# A nanobody against a KTSC domain-containing protein

The target is a KTSC domain-containing protein from Agrilactobacillus composti, possibly a single domain of it, and the binder is a 115-residue nanobody. All structures and changes in binding described here are computed, not measured.

Target sequence: MIQLIELKLLSQSGNIVTYEFIVESEQRGQVQYNFESGQYRVEQQTITKYPTSYLVHLIAKLAEFSNLNQFPNSYTIAWY

Starting nanobody: QVQLQESGGGLVQPGGSLRLSCAASGSSISDLLLGWYRQPPGKQREWVATIDDEGEAAYADSVKGRFAISRDNAKNTVYLQMNDLKPEDTAVYYCNAGTSTEQSWGQGTQVTVSS

A model of the two together, with the target as the first chain:
Amino acid sequence: MIQLIELKLLSQSGNIVTYEFIVESEQRGQVQYNFESGQYRVEQQTITKYPTSYLVHLIAKLAEFSNLNQFPNSYTIAWY
Amino acid sequence: QVQLQESGGGLVQPGGSLRLSCAASGSSISDLLLGWYRQPPGKQREWVATIDDEGEAAYADSVKGRFAISRDNAKNTVYLQMNDLKPEDTAVYYCNAGTSTEQSWGQGTQVTVSS
Repeated sequence: MIQLIELKLLSQSGNIVTYEFIVESEQRGQVQYNFESGQYRVEQQTITKYPTSYLVHLIAKLAEFSNLNQFPNSYTIAWY
Repeated sequence: QVQLQESGGGLVQPGGSLRLSCAASGSSISDLLLGWYRQPPGKQREWVATIDDEGEAAYADSVKGRFAISRDNAKNTVYLQMNDLKPEDTAVYYCNAGTSTEQSWGQGTQVTVSS
């Protein structure tokens, strides 16, 4: 079964992007990612209700956006 | 809060290998997300690799197949094995460790790939 996180860009201010995320179309949260340092903060802790692989995939995708300096308005993360 | 210290950097020829270590102290890394980042000269810090508490890893496309992140919870240490090194891998390498809300960073170790 494919696991999903849906992303929506909420804002970009200074070196910080903020994404809303939806885990498995069920739990919503927000993540702030500093693309200068790689520091991140998940607000509303909803992702911790899921296996750690969800957090890994969320952070790795944001880090990839940062490496490419491209922050899409929406994105769907999918993995097996 | 965990304190992190990288080691193992140095000067290496293209095609060579290095193994970086990041020793943690102050608390256990067992439940933490661990990562490696790098800052090339004159550029922003960029992500290299991340490993979760169960050993699942993710890599930047530029290093996939050449670098391997690993963790040794008993030694409270995270590693980065770097193979087939290229001049564009030249950077200060930083490890980090943390939770969804807070991360700690090491001071960095220099890797220089030069003919």

Numbering runs sequentially along each chain and follows no antibody scheme.

The starting design spans a strand and a helical stretch of the target. Its CDR3 follows the strand, with S100, T101 and Q103 hydrogen-bonding along target Q39 to V42. On the helical side, binder L33 rests against target L55 and V56, binder D52 and D53 meet target T52, and framework W47 covers target A60 and A63. Framework Y37, R45 and W105 gather around target S37 and G38.

## Round 1: D53→K + S100→P

Between the starting design and this variant, the better predicted binder is the variant. In CDR2, K53 touches target T52 as the aspartate did, with the opposite charge. In CDR3, P100 gives up serine's hydrogen bond to target Q45 but keeps the backbone bond to target V42 and the contact with V42 and L55.

Proline's nonpolar ring may suit those greasy neighbours, although neither substitution can be credited alone. Binder D52 also gains a hydrogen bond to target T52, while binder L33 leaves target V56. Both substitutions carry forward.

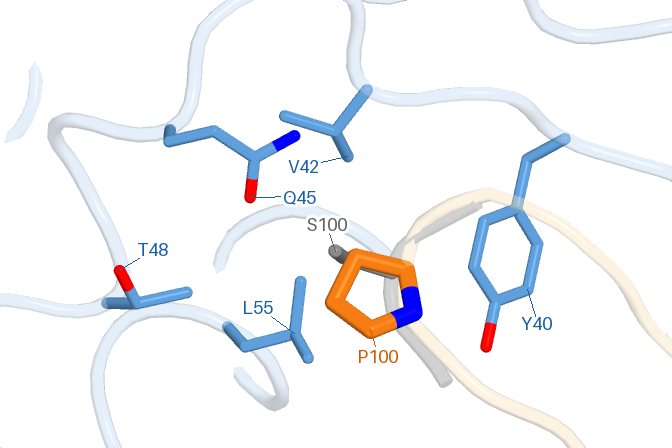
S100→P among target Y40, V42, Q45, T48 and L55, with the old side chain gray, the new one orange and target residues blue. The close-ups each come from a single predicted structure, whose polar contacts are dashed; the text goes by what most predictions agree on, which may be fewer bonds.

## Round 2: D52→E

With D52→E, the binder may well hold the target more tightly, according to the prediction. This CDR2 residue keeps its hydrogen bond to target T52 and its contact with V56, and now lies against target S53 instead of bonding to its backbone. Binder L33 and T50 also settle against target V56. Glutamate's extra methylene plausibly lets the loop sit more comfortably while retaining the polar anchor. E52 is kept.

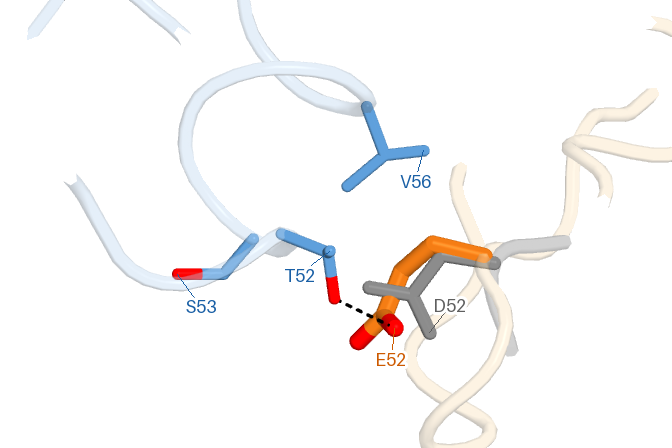
D52→E beside target T52, S53 and V56.

## Round 3: E56→S + P100→L

Binding is evaluated for this pair, and it is predicted to suffer badly. In CDR2, the short S56 only grazes the target helix, losing glutamate's hold on target V56 and its hydrogen bond to H57. Binder L100 preserves the backbone bond to target V42 and much of proline's packing. The lost reach at binder position 56 is the more visible cost, but leucine may contribute. Neither is kept.

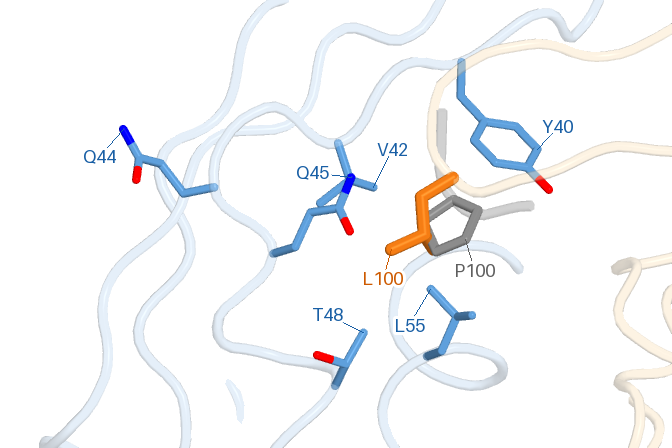
P100→L with target Y40, V42, Q44, Q45, T48 and L55.

## Round 4: A58→P + T99→M + Q103→D

The bottom line on this trio is much poorer predicted binding. Binder P58 makes closer contact with target V56, H57 and A60, and binder M99 gains a backbone bond to target Q39. However, binder D103 has no lasting contact, where glutamine hydrogen-bonded to target Q39 and the Y40 backbone. Binder P100 also loses its backbone bond to target V42.

Aspartate is shorter and lacks glutamine's donor group, so it probably loosens CDR3 from the strand. The variant is dropped.

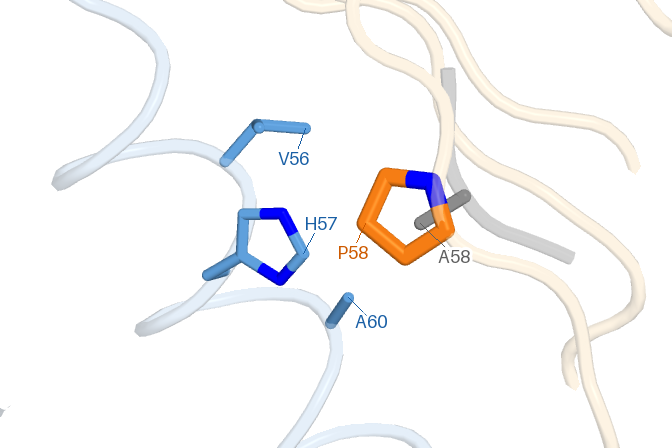
A58→P near target V56, H57 and A60.

## Round 5: E52→M + T101→H

For this variant, the predicted affinity falls steeply. Binder M52 still touches target T52 and S53 but loses the hydrogen bond to T52 and the contact with V56. Binder H101 bonds to the target V42 backbone, abandoning threonine's contacts with R41 and Q44. Framework W47 also leaves target A63. Disturbing both helix and strand anchors likely outweighs the new bonding, and neither substitution stays.

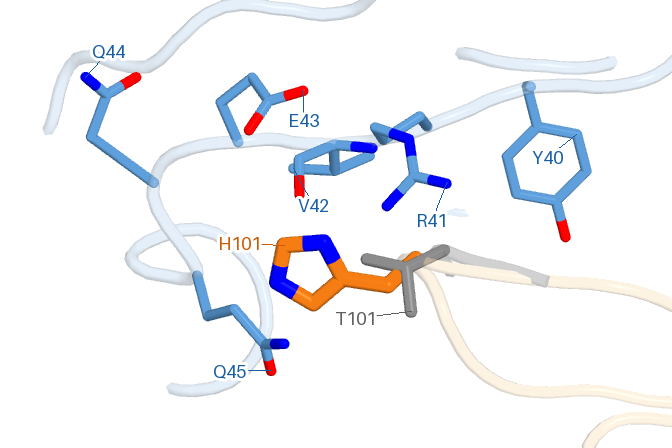
T101→H alongside target Y40, R41, V42, E43, Q44 and Q45.

## Round 6: P100→G

Of the best design so far and the P100→G variant, the former is the stronger predicted binder. Glycine retains the backbone bond to target V42 but has no side chain to set against V42, Q44 and L55. This lone change suggests the bond is not enough: some nonpolar filling, or a less flexible backbone, seems to matter. Proline stays.

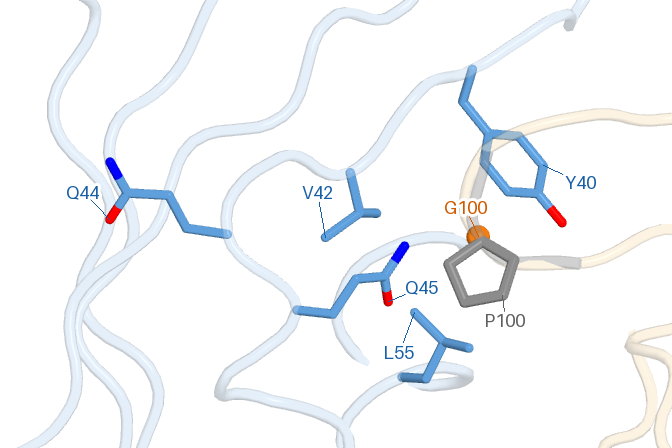
P100→G near target Y40, V42, Q44, Q45 and L55.

## Round 7: P100→I + Q103→D

With these substitutions, the binder is expected to grip the target far less well. The pose shifts, taking binder I100 away from target V42 and over to I16, Q32 and N34. Binder D103 merely brushes target S37 and Q39, and binder L33 loses target L55, V56 and I59. As in round 4, D103 accompanies a loss of CDR3's alignment with the strand, though the branched isoleucine could share the blame. Both are discarded.

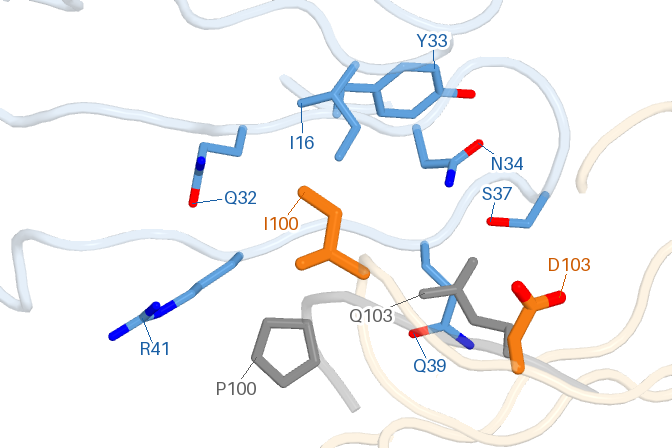
P100→I + Q103→D, with the old binder laid onto the new pose, near target I16, Q32, Y33, N34, S37, Q39 and R41.

## Round 8: L33→R + P100→N

Evaluation of this pair predicts severe harm to binding. The variant cannot be placed reliably, so its contacts are unknown. Binder L33, in CDR1, previously lay against target L55, V56 and I59, and binder P100 also reached L55. Charged or polar groups would plausibly be costly to bury on this hydrophobic patch. Neither carries forward.

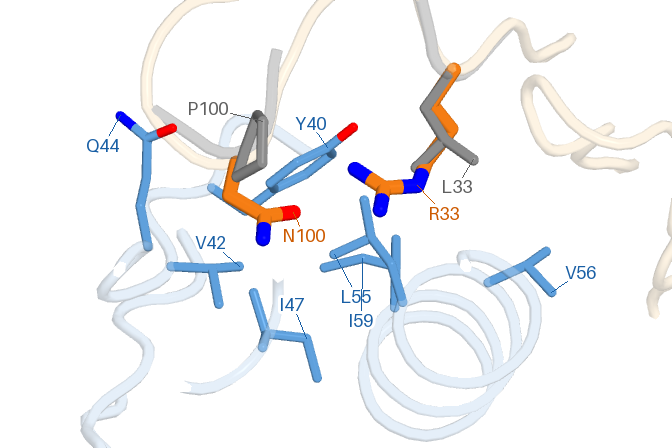
L33→R + P100→N, with the variant laid onto the earlier design's pose, near target Y40, V42, Q44, I47, L55, V56 and I59.

## Round 9: E52→D + K53→L + P100→L

The verdict here is weaker predicted binding. Binder D52 returns to the arrangement that glutamate improved on in round 2. Binder L53 has only a faint contact with target T52, and binder L100 keeps target V42 and L55 but loses Q44. Undoing the glutamate probably explains part of the decline, while the leucines' shares are unresolved. All are set aside.

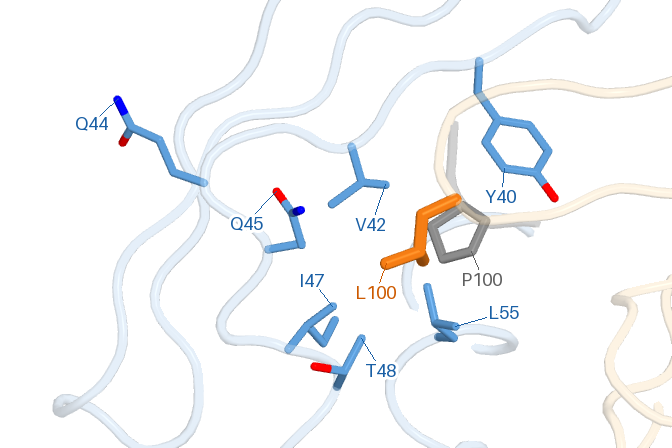
P100→L among target Y40, V42, Q44, Q45, I47, T48 and L55.

## Round 10: T99→S

For the T99→S variant, the computed affinity holds about steady. Threonine and serine both just skim target Y40, so the methyl group removed from CDR3 apparently does little at the interface. The best design so far keeps T99.

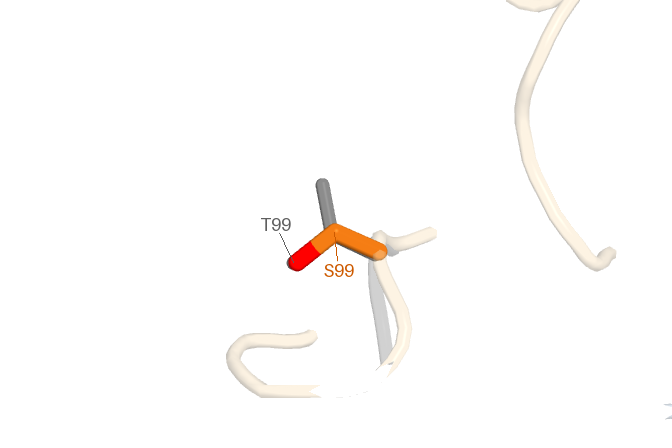
T99→S, with no target residue close enough to be drawn.

## Round 11: L33→N + E56→A + T99→I

Set against this variant, the best design so far is by a wide margin the better predicted binder. No trustworthy pose emerges to explain why. Asparagine replaces the leucine that covered target L55, V56 and I59, and alanine cannot make glutamate's hydrogen bond to target H57. Both are plausible costs, while the effect of binder I99 is unknown. None is retained.

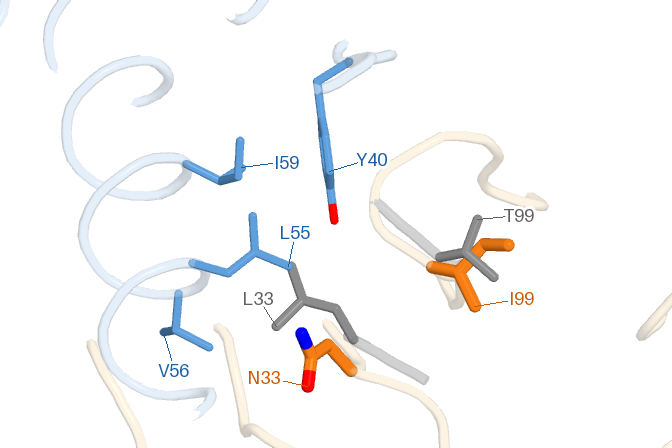
L33→N and T99→I near target Y40, L55, V56 and I59.

## Round 12: L33→I + Q103→H

With this pair, the modelled binder may well attach much more weakly. Binder I33 reaches only target L55, losing V56 and I59. Binder H103 reproduces most of glutamine's interactions, apart from the backbone bond to target Q39. Binder E56 also loses target V56 and H57. Isoleucine is about as hydrophobic as leucine but branches nearer the backbone, so shape may matter here, although histidine's effect is not separated. Both are dropped.

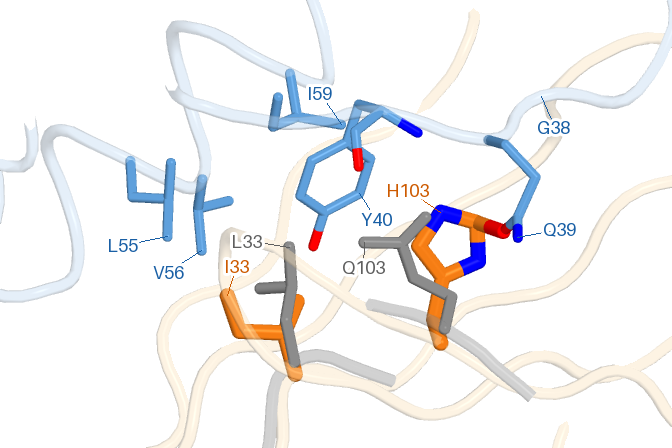
L33→I + Q103→H with target G38, Q39, Y40, L55, V56 and I59.

## Round 13: T50→Y + T99→S + P100→A

When this trio is evaluated, it is predicted to help binding. In CDR2, T50 touched only target V56, whereas Y50 reaches Y40 on the strand and I59 and A60 on the helix. An aromatic ring seems well suited to bridging these largely nonpolar surfaces.

Binder S99 now makes a backbone bond to target Y40, and binder A100 keeps the V42 bond and the contact with V42 and L55. Framework Y37 gains hydrogen bonds to target Y33 and the G38 backbone. All three substitutions carry forward.

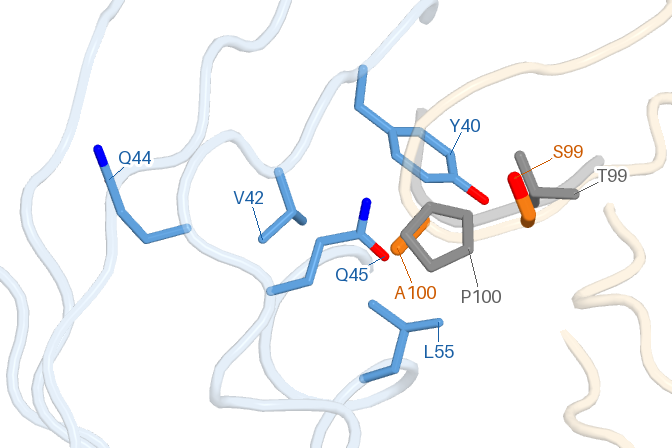
T99→S and P100→A near target Y40, V42, Q44, Q45 and L55.

## Round 14: Y50→T

The upshot of Y50→T is poorer predicted binding. Threonine falls back to target V56, and the new hydrogen bonds from binder Y37 and S99 disappear. This reversal isolates the tyrosine's contribution, which seems to include supporting its neighbours as well as making its own contacts. Y50 stays.

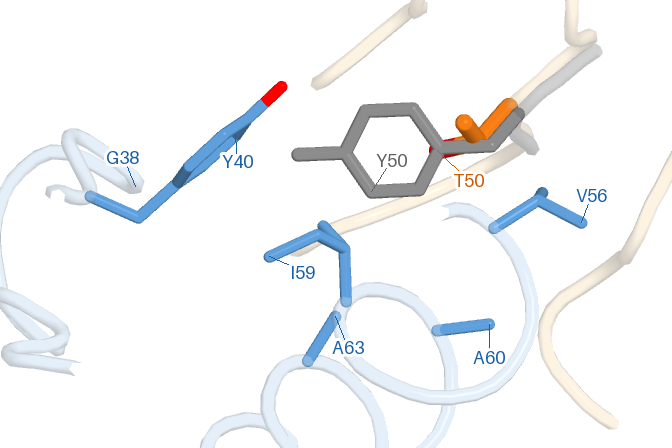
Y50→T among target G38, Y40, V56, I59, A60 and A63.

## Round 15: Y50→N + G98→L

For this variant, the expected affinity drops sharply. The nanobody takes a different pose, with its N50 touching only target V56. In CDR3, where glycine scarcely met target Y40, L98 now presses against Y40, L55, V56 and I59. Leucine thus occupies some of the tyrosine's former surface, apparently without replacing its role. Neither is kept.

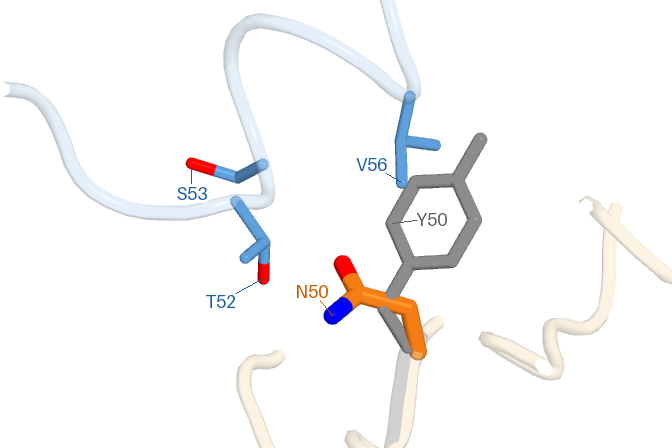
Y50→N, with the old binder laid onto the new pose, near target T52, S53 and V56.

## Round 16: K53→R + G98→Y + T101→G

Of the best design so far and this variant, the former is predicted to bind far better. Binder R53 touches target T52 just as lysine did. Binder Y98 lies against target Y40 and bonds to Q44 and the V42 backbone, while binder G101 keeps its backbone bond to target R41 but loses the packing against R41 and Q45. Binder R45 leaves target S37, and binder S99 loses its bond to target Y40.

Bulk at position 98 and a looser backbone at 101 may each unsettle CDR3. The variant is discarded.

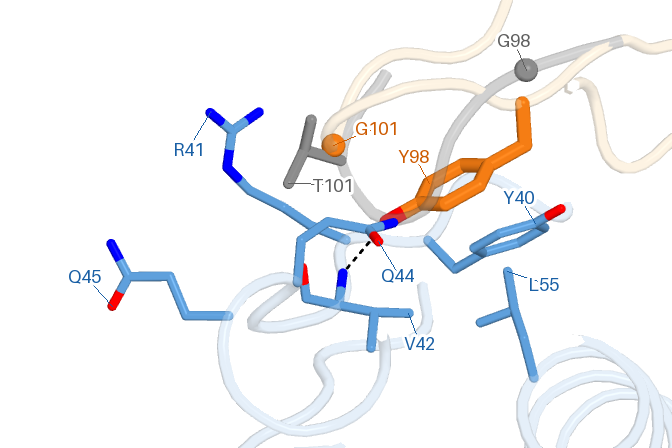
G98→Y and T101→G with target Y40, R41, V42, Q44, Q45 and L55.

## The final design

The best design overall comes from round 13 and carries T50→Y + D52→E + D53→K + T99→S + S100→A. It is predicted to bind far better than the start, with a confidently modelled interface.

Final nanobody: QVQLQESGGGLVQPGGSLRLSCAASGSSISDLLLGWYRQPPGKQREWVAYIEKEGEAAYADSVKGRFAISRDNAKNTVYLQMNDLKPEDTAVYYCNAGSATEQSWGQGTQVTVSS

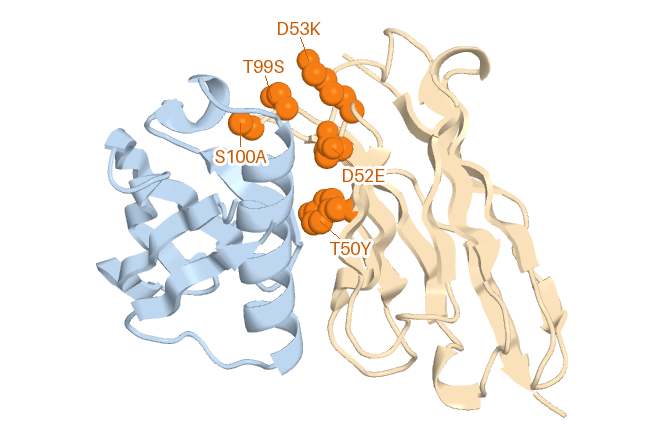
The whole final complex, with the target pale blue, the binder pale orange and side chains that differ from the start as orange spheres.

## What this target wants

The predictions favor a binder that covers the hydrophobic helix face while keeping CDR3 bonded along the strand from target Q39 to V42. Single substitutions support tyrosine over threonine at binder position 50, bridging target Y40, I59 and A60, and glutamate over aspartate at 52, bonding to target T52. At binder position 100, proline fares better than glycine, and alanine also serves, suggesting a compact nonpolar side chain against target V42 and L55. Binder position 99 accepts serine or threonine.

Evidence from combined substitutions is less direct. It favors the binder's leucine at 33 for the hydrophobic patch, glutamate at 56 to reach target H57, threonine at 101 against target R41, and glutamine at 103 for target Q39 and Y40. Framework Y37, R45, W47 and W105 complete the interface, though none is varied.

The predictions disfavor variants with polar residues or isoleucine at binder position 33, short side chains at 56, bulk at 98 or 100, or aspartate at 103. New contacts bring no predicted gain in these rounds when they come at the expense of the existing hold on strand and helix.